The starting design was an 86-residue minibinder that lay with one β-strand paired along a strand of its target, a histidine kinase/HSP90-like ATPase domain-containing protein from Pedobacter (the sequence may represent a single domain).

Target sequence: MTTIKNIHPLSAVVLFDLLKREFPDYINTKLDAMLNIDFVHVYNEINVLFPDIIAGTALTISVSDQEITITDNGPDNDFKTALLEEHLTNFIQMKAG

Starting design: SKRKEEKVKTSEELRKLFNEKIEKYKNGEATEIEFIFDDDEEGISFDKSDPKYLKDVLGITEEDLFEMIEEDLKKGKNLKIILEEN

Predicted complex (target, then binder):
């Protein structure tokens, strides 16, 4: 679980919009990949899915006025979700701060 | 694609619009459906629509989703339903 200070601050609605518009190109460029990425937004939470490589919700983002937290829902020692979380964290830090 | 936005004031309006918009989303006539409260403060939104995400990701039924939205509407929150049509 990674915690980021929400300095902007971003609401979950605004962050969801940023993610769906920009994050797929961002992470696919970083990984030199063509991943399909889906987002499901519910209130203060955003579920991030990588349906071609990970079953179910890979990462969960929780948004408050003070903090944004990212939870890795992958199995222990799954390097794929840890790598995806790292890039998601970097993306959100650029937008929230 | 066309972004269609409708404001909802009553539970009766919500039932009608919810049923209509959910069916368009499920039929592939729309790629995104959003239920947005209080001028982008809160919401429930589905990107790149596969209706299985409701059940498989959230573990809730369509009626459960309706009840969640209706509860917030009854609290006096302003609701708009946004559909991104193909």

On the binder's third strand, Gly43, Ser45 and Asp47 formed backbone hydrogen bonds with target Tyr43, His41 and Phe39, respectively. From the second strand, binder Glu32 and Glu34 formed salt bridges with Lys20 on a target helix. Binder Tyr53, Val57 and Leu58, in the second helix, gathered around target Val40, while binder Asp72, in the third helix, hydrogen-bonded to target Tyr43. All structures and binding outcomes here were predicted from modelled complexes, not measured. Each substitution was made in the binder and compared with the baseline, the best design up to that point.

Round 1 introduced E32R, and the modelled interface deteriorated. Glu32 had packed against target Lys20 and formed a salt bridge with it, whereas the arginine variant could not be placed reliably on the target. Reversing the charge probably turned an attraction into a repulsion.

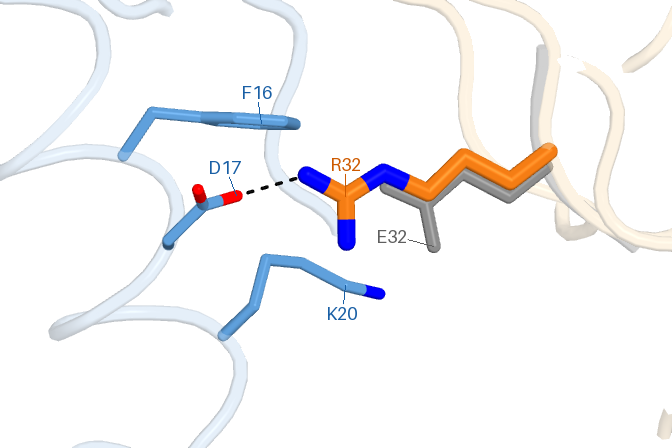
Close-up of E32R with target Phe16, Asp17 and Lys20, showing the old side chain in gray, the new one in orange and target residues in blue. Throughout, dashed lines are the polar contacts of just the one model drawn; the text goes by what most predictions agree on, which may be fewer bonds.

With I44R in round 2, the modelled interface deteriorated. Ile44, on the pairing strand, had rested against target Val42 and Tyr43, and no dependable binding mode emerged with arginine. A long, charged side chain presumably suited this largely nonpolar patch poorly.

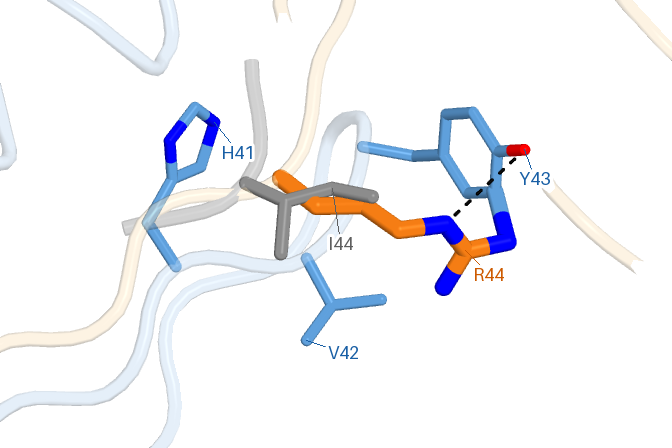
Close-up of I44R with target His41, Val42 and Tyr43.

In round 3, S45V made the modelled interface worse. Besides its backbone pairing, Ser45 had touched target Phe16 and His41 and made a further hydrogen bond to His41. Valine left the binder's placement uncertain, possibly because it put a branched, nonpolar group where a hydroxyl had been.

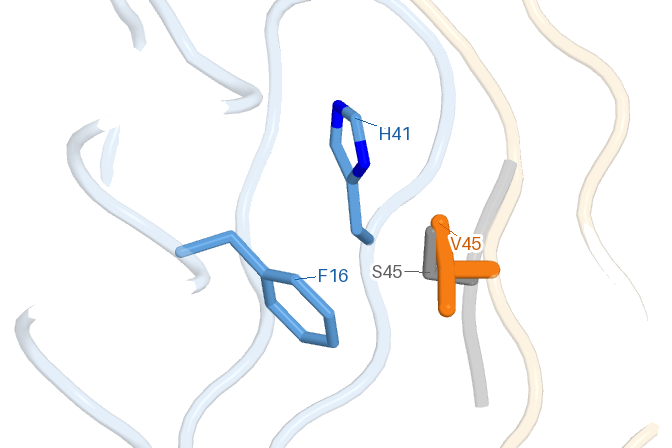
Close-up of S45V with target Phe16 and His41.

Round 4 tested Y53F, which left the modelled interface essentially unchanged. Phenylalanine still packed against target Asp38 and Val40, but lacked the tyrosine's hydrogen bond to Asp38 and its contact with Leu49. Elsewhere, binder Phe37 reached target Tyr43 and binder Val57 lost touch with target Val40. The hydroxyl appeared dispensable, but with no gain, Tyr53 was kept.

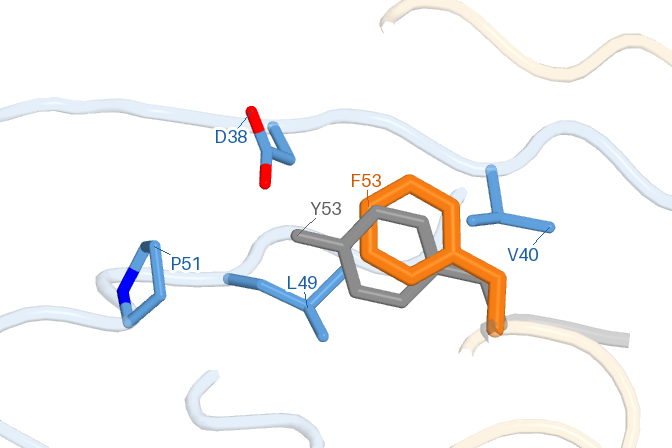
Close-up of Y53F with target Asp38, Val40, Leu49 and Pro51.

The substitution in round 5 was I69E, and the modelled interface deteriorated. Ile69, in the third helix, had no consistent contact with the target, so the loss of a well-defined complex could not be traced to a broken contact. Glutamate may have disturbed the binder's own hydrophobic packing.

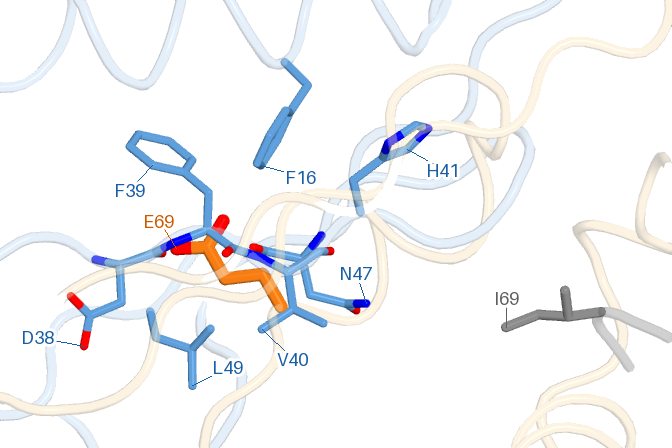
Close-up of I69E, overlaid on the earlier design's pose, with target residues including Phe39, Val40 and His41.

E32D, in round 6, had little effect on the modelled interface and was not adopted. The shorter aspartate kept the salt bridge to target Lys20 but no longer packed against it, and binder Asp40 lost contact with target Val13. Together with round 1, this suggested that charge mattered more than length here.

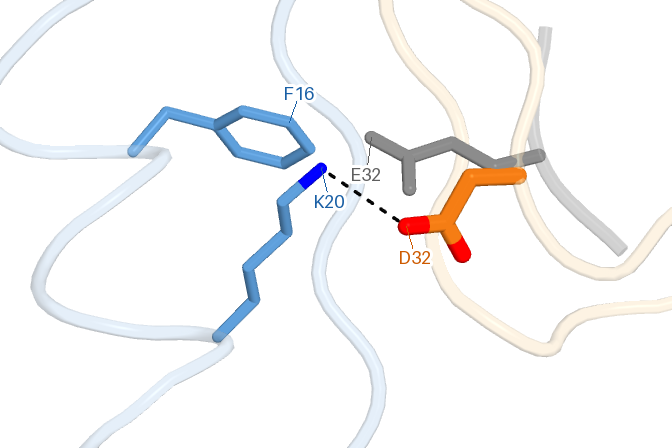
Close-up of E32D with target Phe16 and Lys20.

After E34P in round 7, the modelled interface deteriorated. Glu34 had formed a salt bridge with target Lys20, and the proline variant found no convincing position on the target. Proline removed the charge, but it also lacks a backbone amide hydrogen and may have distorted the second strand.

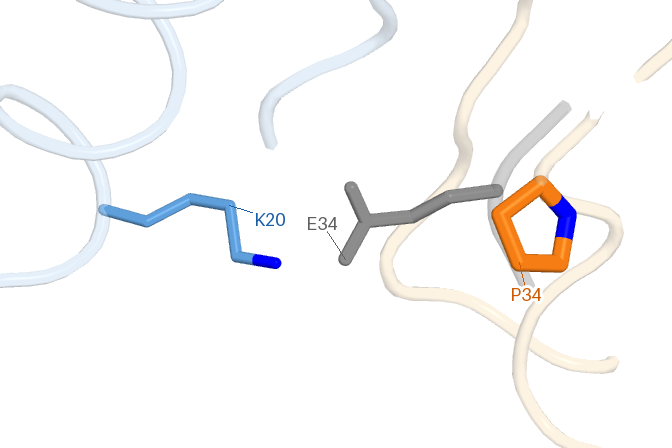
Close-up of E34P with target Lys20.

Round 8 introduced D47A, and the modelled interface improved greatly. Alanine preserved the backbone hydrogen bonding to target Phe39 and packed against Phe16 and Lys20, whereas aspartate had packed against Phe39. Binder Glu41 also gained a hydrogen bond to target Ser11, while binder Asp40 left target Val13. A methyl group probably fitted beside the aromatic ring and the lysine's hydrocarbon stem better than a carboxylate, which is costly to shield from water. This variant became the baseline.

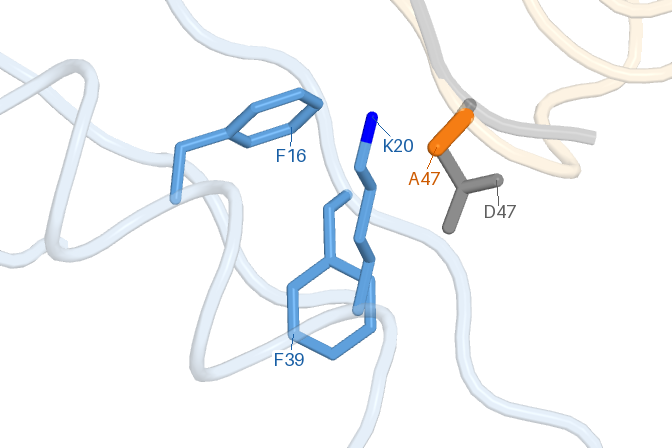
Close-up of D47A with target Phe16, Lys20 and Phe39.

In round 9, E34Q left the modelled interface about the same, and Glu34 was retained. Glutamine gave up the salt bridge and only grazed target Phe16 and Lys20, and the hydrogen bond from binder Glu41 to target Ser11 disappeared. Since removing the charge was tolerated, the proline result more likely reflected a backbone problem.

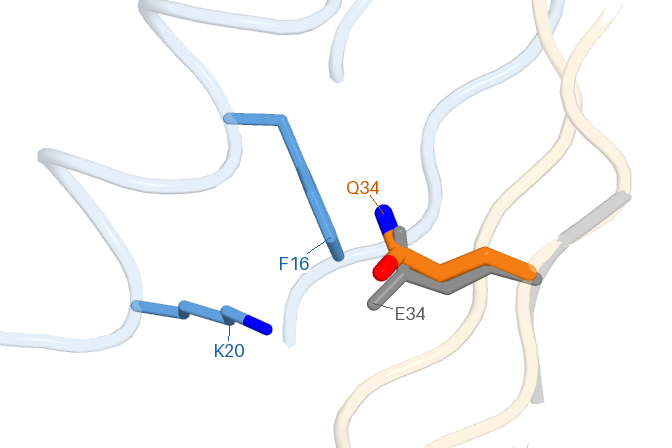
Close-up of E34Q with target Phe16 and Lys20.

Round 10 applied E32R to the baseline carrying D47A, and the modelled interface deteriorated sharply. In place of the packing and salt bridge between Glu32 and target Lys20, there was again no reliable complex. The gain at position 47 did not offset the likely repulsion.

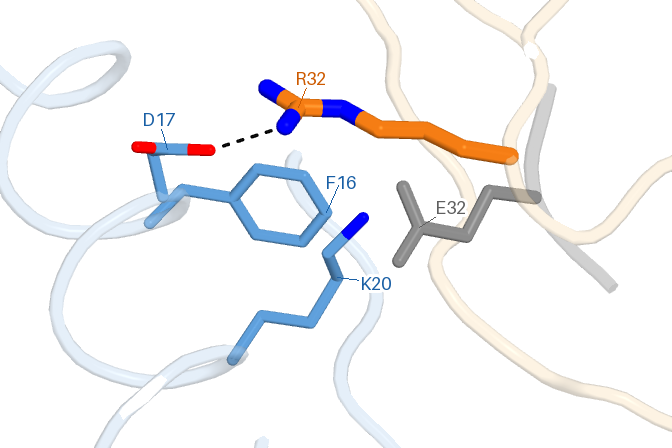
Close-up of E32R with target Phe16, Asp17 and Lys20.

With M68P in round 11 came a large deterioration of the modelled interface. Proline touched target Tyr43, as methionine had, but binder Gly43 lost its hydrogen bond to target His41 and binder Ile36 lost its contact with target Val13. Binder Tyr53 newly touched target Pro51, and binder Arg3 moved away from the like charge of target Lys20. These scattered changes suggested that proline had disturbed the third helix and shifted the binder.

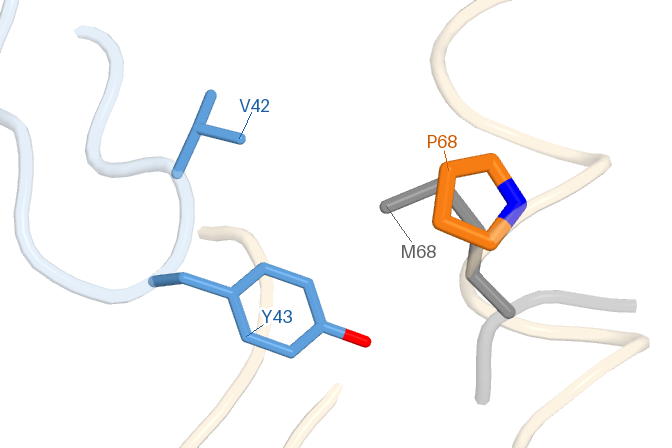
Close-up of M68P with target Val42 and Tyr43.

Round 12 tested D72L, and the modelled interface deteriorated markedly. Asp72, in the same helix, had hydrogen-bonded to target Tyr43, whereas leucine merely packed against it. Also lost were the hydrogen bonds from binder Glu41 to target Ser11 and from binder Gly43 to target His41, along with the contact between binder Leu58 and target Val40. The polar link to the tyrosine may have helped to hold the binder in position.

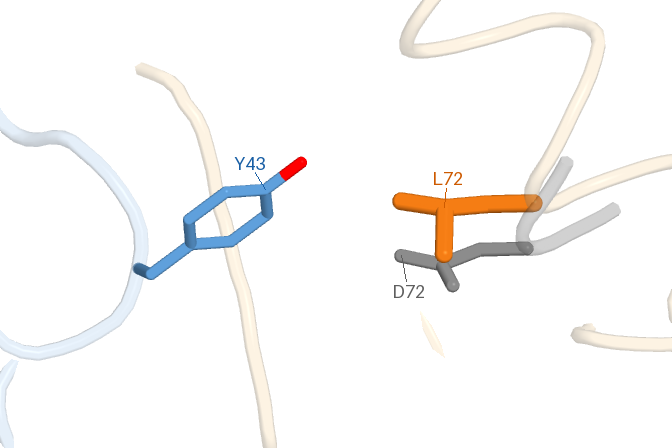
Close-up of D72L with target Tyr43.

In round 13, K48E improved the modelled interface. In the loop following the pairing strand, Lys48 had packed against target Asp38, and glutamate touched both Asp38 and Val40. Neighbouring binder Ser49 gained hydrogen bonds to Asp38 and packing against target Asn36. Meanwhile, binder Glu34, Glu41 and Tyr53 lost their links to target Lys20, Ser11 and Leu49, respectively. Charge pairing could not explain the gain, since glutamate sat near another acid, so the loop may simply have settled more favourably. The new baseline was D47A/K48E.

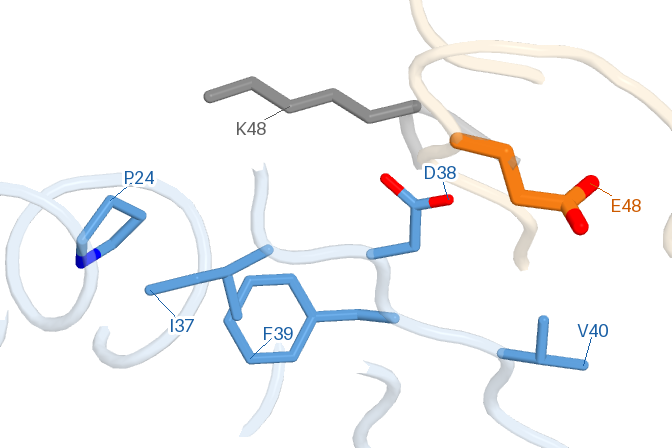
Close-up of K48E with target residues including Ile37, Asp38 and Val40.

S45A followed in round 14, and the modelled interface deteriorated severely. In this baseline, Ser45 had packed against target Phe16 and His41 and paired with the His41 backbone. With alanine, the binder had no trustworthy placement. Because alanine is smaller than serine, bulk alone could not account for the result.

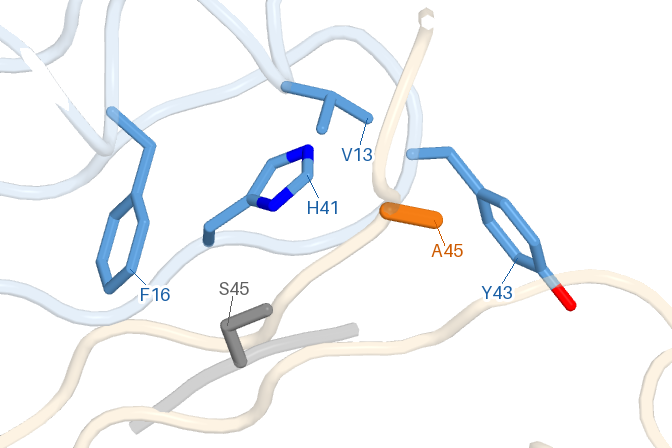
Close-up of S45A, overlaid on the earlier design's pose, with target Val13, Phe16, His41 and Tyr43.

Round 15 introduced S45G, and the modelled interface improved. Glycine gave up the packing against target Phe16 and His41 but kept the backbone pairing with His41. Binder Glu34 regained its salt bridge to target Lys20, while binder Ala47 lost contact with target Phe16. Having no side chain may have let the strand settle more comfortably, although the contacts did not show why serine was tolerated and alanine was not. The baseline became S45G/D47A/K48E.

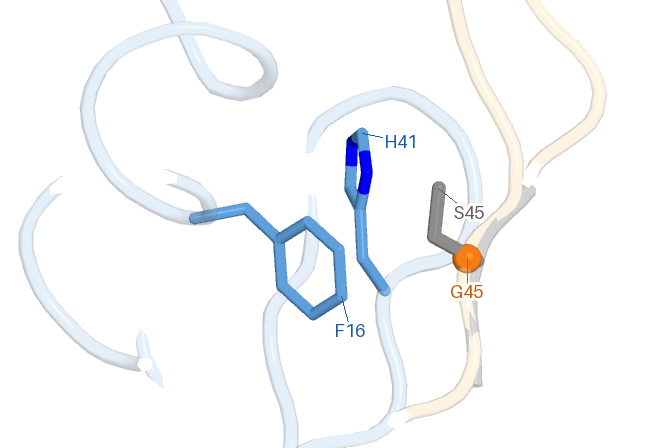
Close-up of S45G with target Phe16 and His41.

With E48Y in round 16, the modelled interface became much worse. Tyrosine still packed against target Asp38 and removed the nearby like charge, but it lost the glutamate's contact with target Val40. The rigid ring may have fitted this loop less well than the flexible chains of glutamate or lysine.

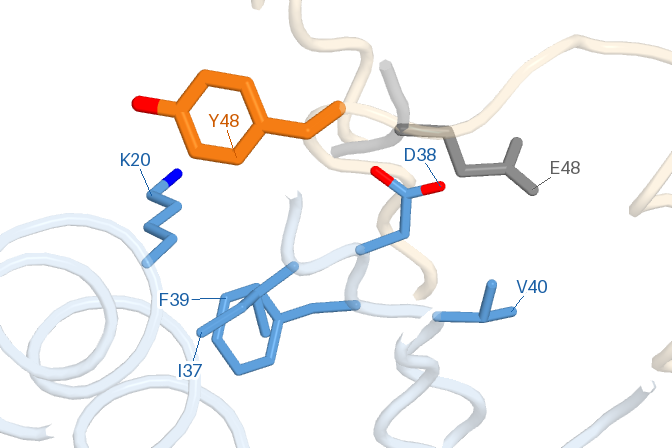
Close-up of E48Y with target residues including Lys20, Asp38 and Val40.

In round 17, E42D produced no appreciable change in the modelled interface. Both acids, early in the pairing strand, packed against target Tyr43, suggesting that the extra length of glutamate added little. The baseline was unchanged.

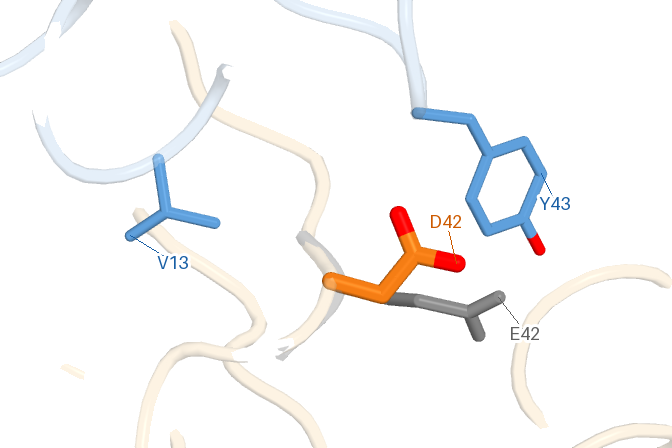
Close-up of E42D with target Val13 and Tyr43.

Round 18 tested E41D, and the modelled interface held steady. Glutamate and aspartate each only brushed target Val13, so shortening this peripheral side chain probably had little to disturb. Glu41 was kept.

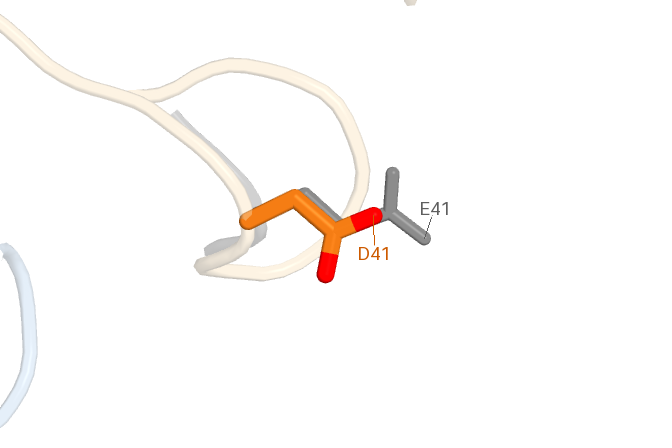
Close-up of E41D, with no target residue near enough to be drawn.

After G45M in round 19, the modelled interface deteriorated strongly. Gly45 had paired with the backbone of target His41, whereas methionine yielded no credible binding arrangement. Like valine and alanine, it presented a nonpolar side chain, which this site beside target Phe16 and His41 appeared not to accept.

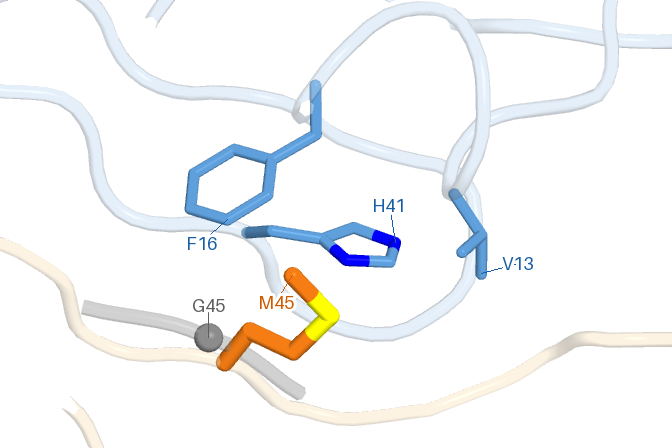
Close-up of G45M with target Val13, Phe16 and His41.

The best design overall was S45G/D47A/K48E. Its modelled interface was predicted with confidence and was greatly improved over that of the starting design.

Final design: SKRKEEKVKTSEELRKLFNEKIEKYKNGEATEIEFIFDDDEEGIGFAESDPKYLKDVLGITEEDLFEMIEEDLKKGKNLKIILEEN

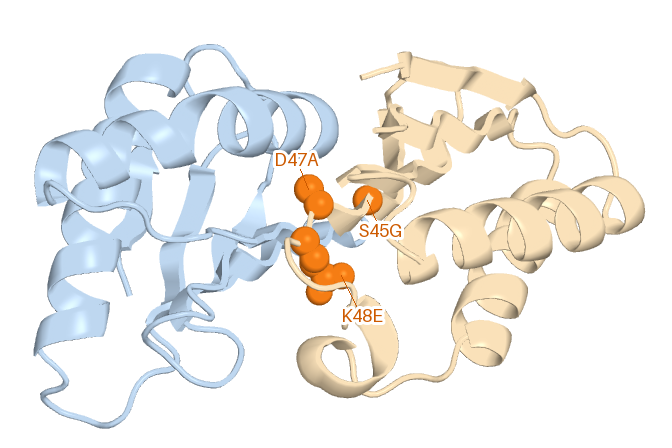
The whole final complex, with the target in pale blue, the binder in pale orange and side chains that differ from the start as orange spheres.

For this target, the predictions favoured a binder strand paired through positions 43, 45 and 47 with the backbone of target Tyr43, His41 and Phe39. Glycine did best at binder position 45, and alanine far outperformed aspartate at 47. Nonpolar Ile44, Phe46, Val57 and Leu58 covered target Val40 and Val42, although only Ile44 was varied. The predictions also favoured an acid at binder position 32 facing target Lys20, aspartate at 72 to hydrogen-bond with target Tyr43, and glutamate at 48, with binder Ser49 engaging target Asp38. Conservative changes at binder positions 34, 41, 42 and 53 made little difference. The choices to avoid were arginine at 32 or 44, nonpolar side chains at 45, tyrosine at 48, leucine at 72, glutamate in place of Ile69, and proline within the strand at 34 or the helix at 68.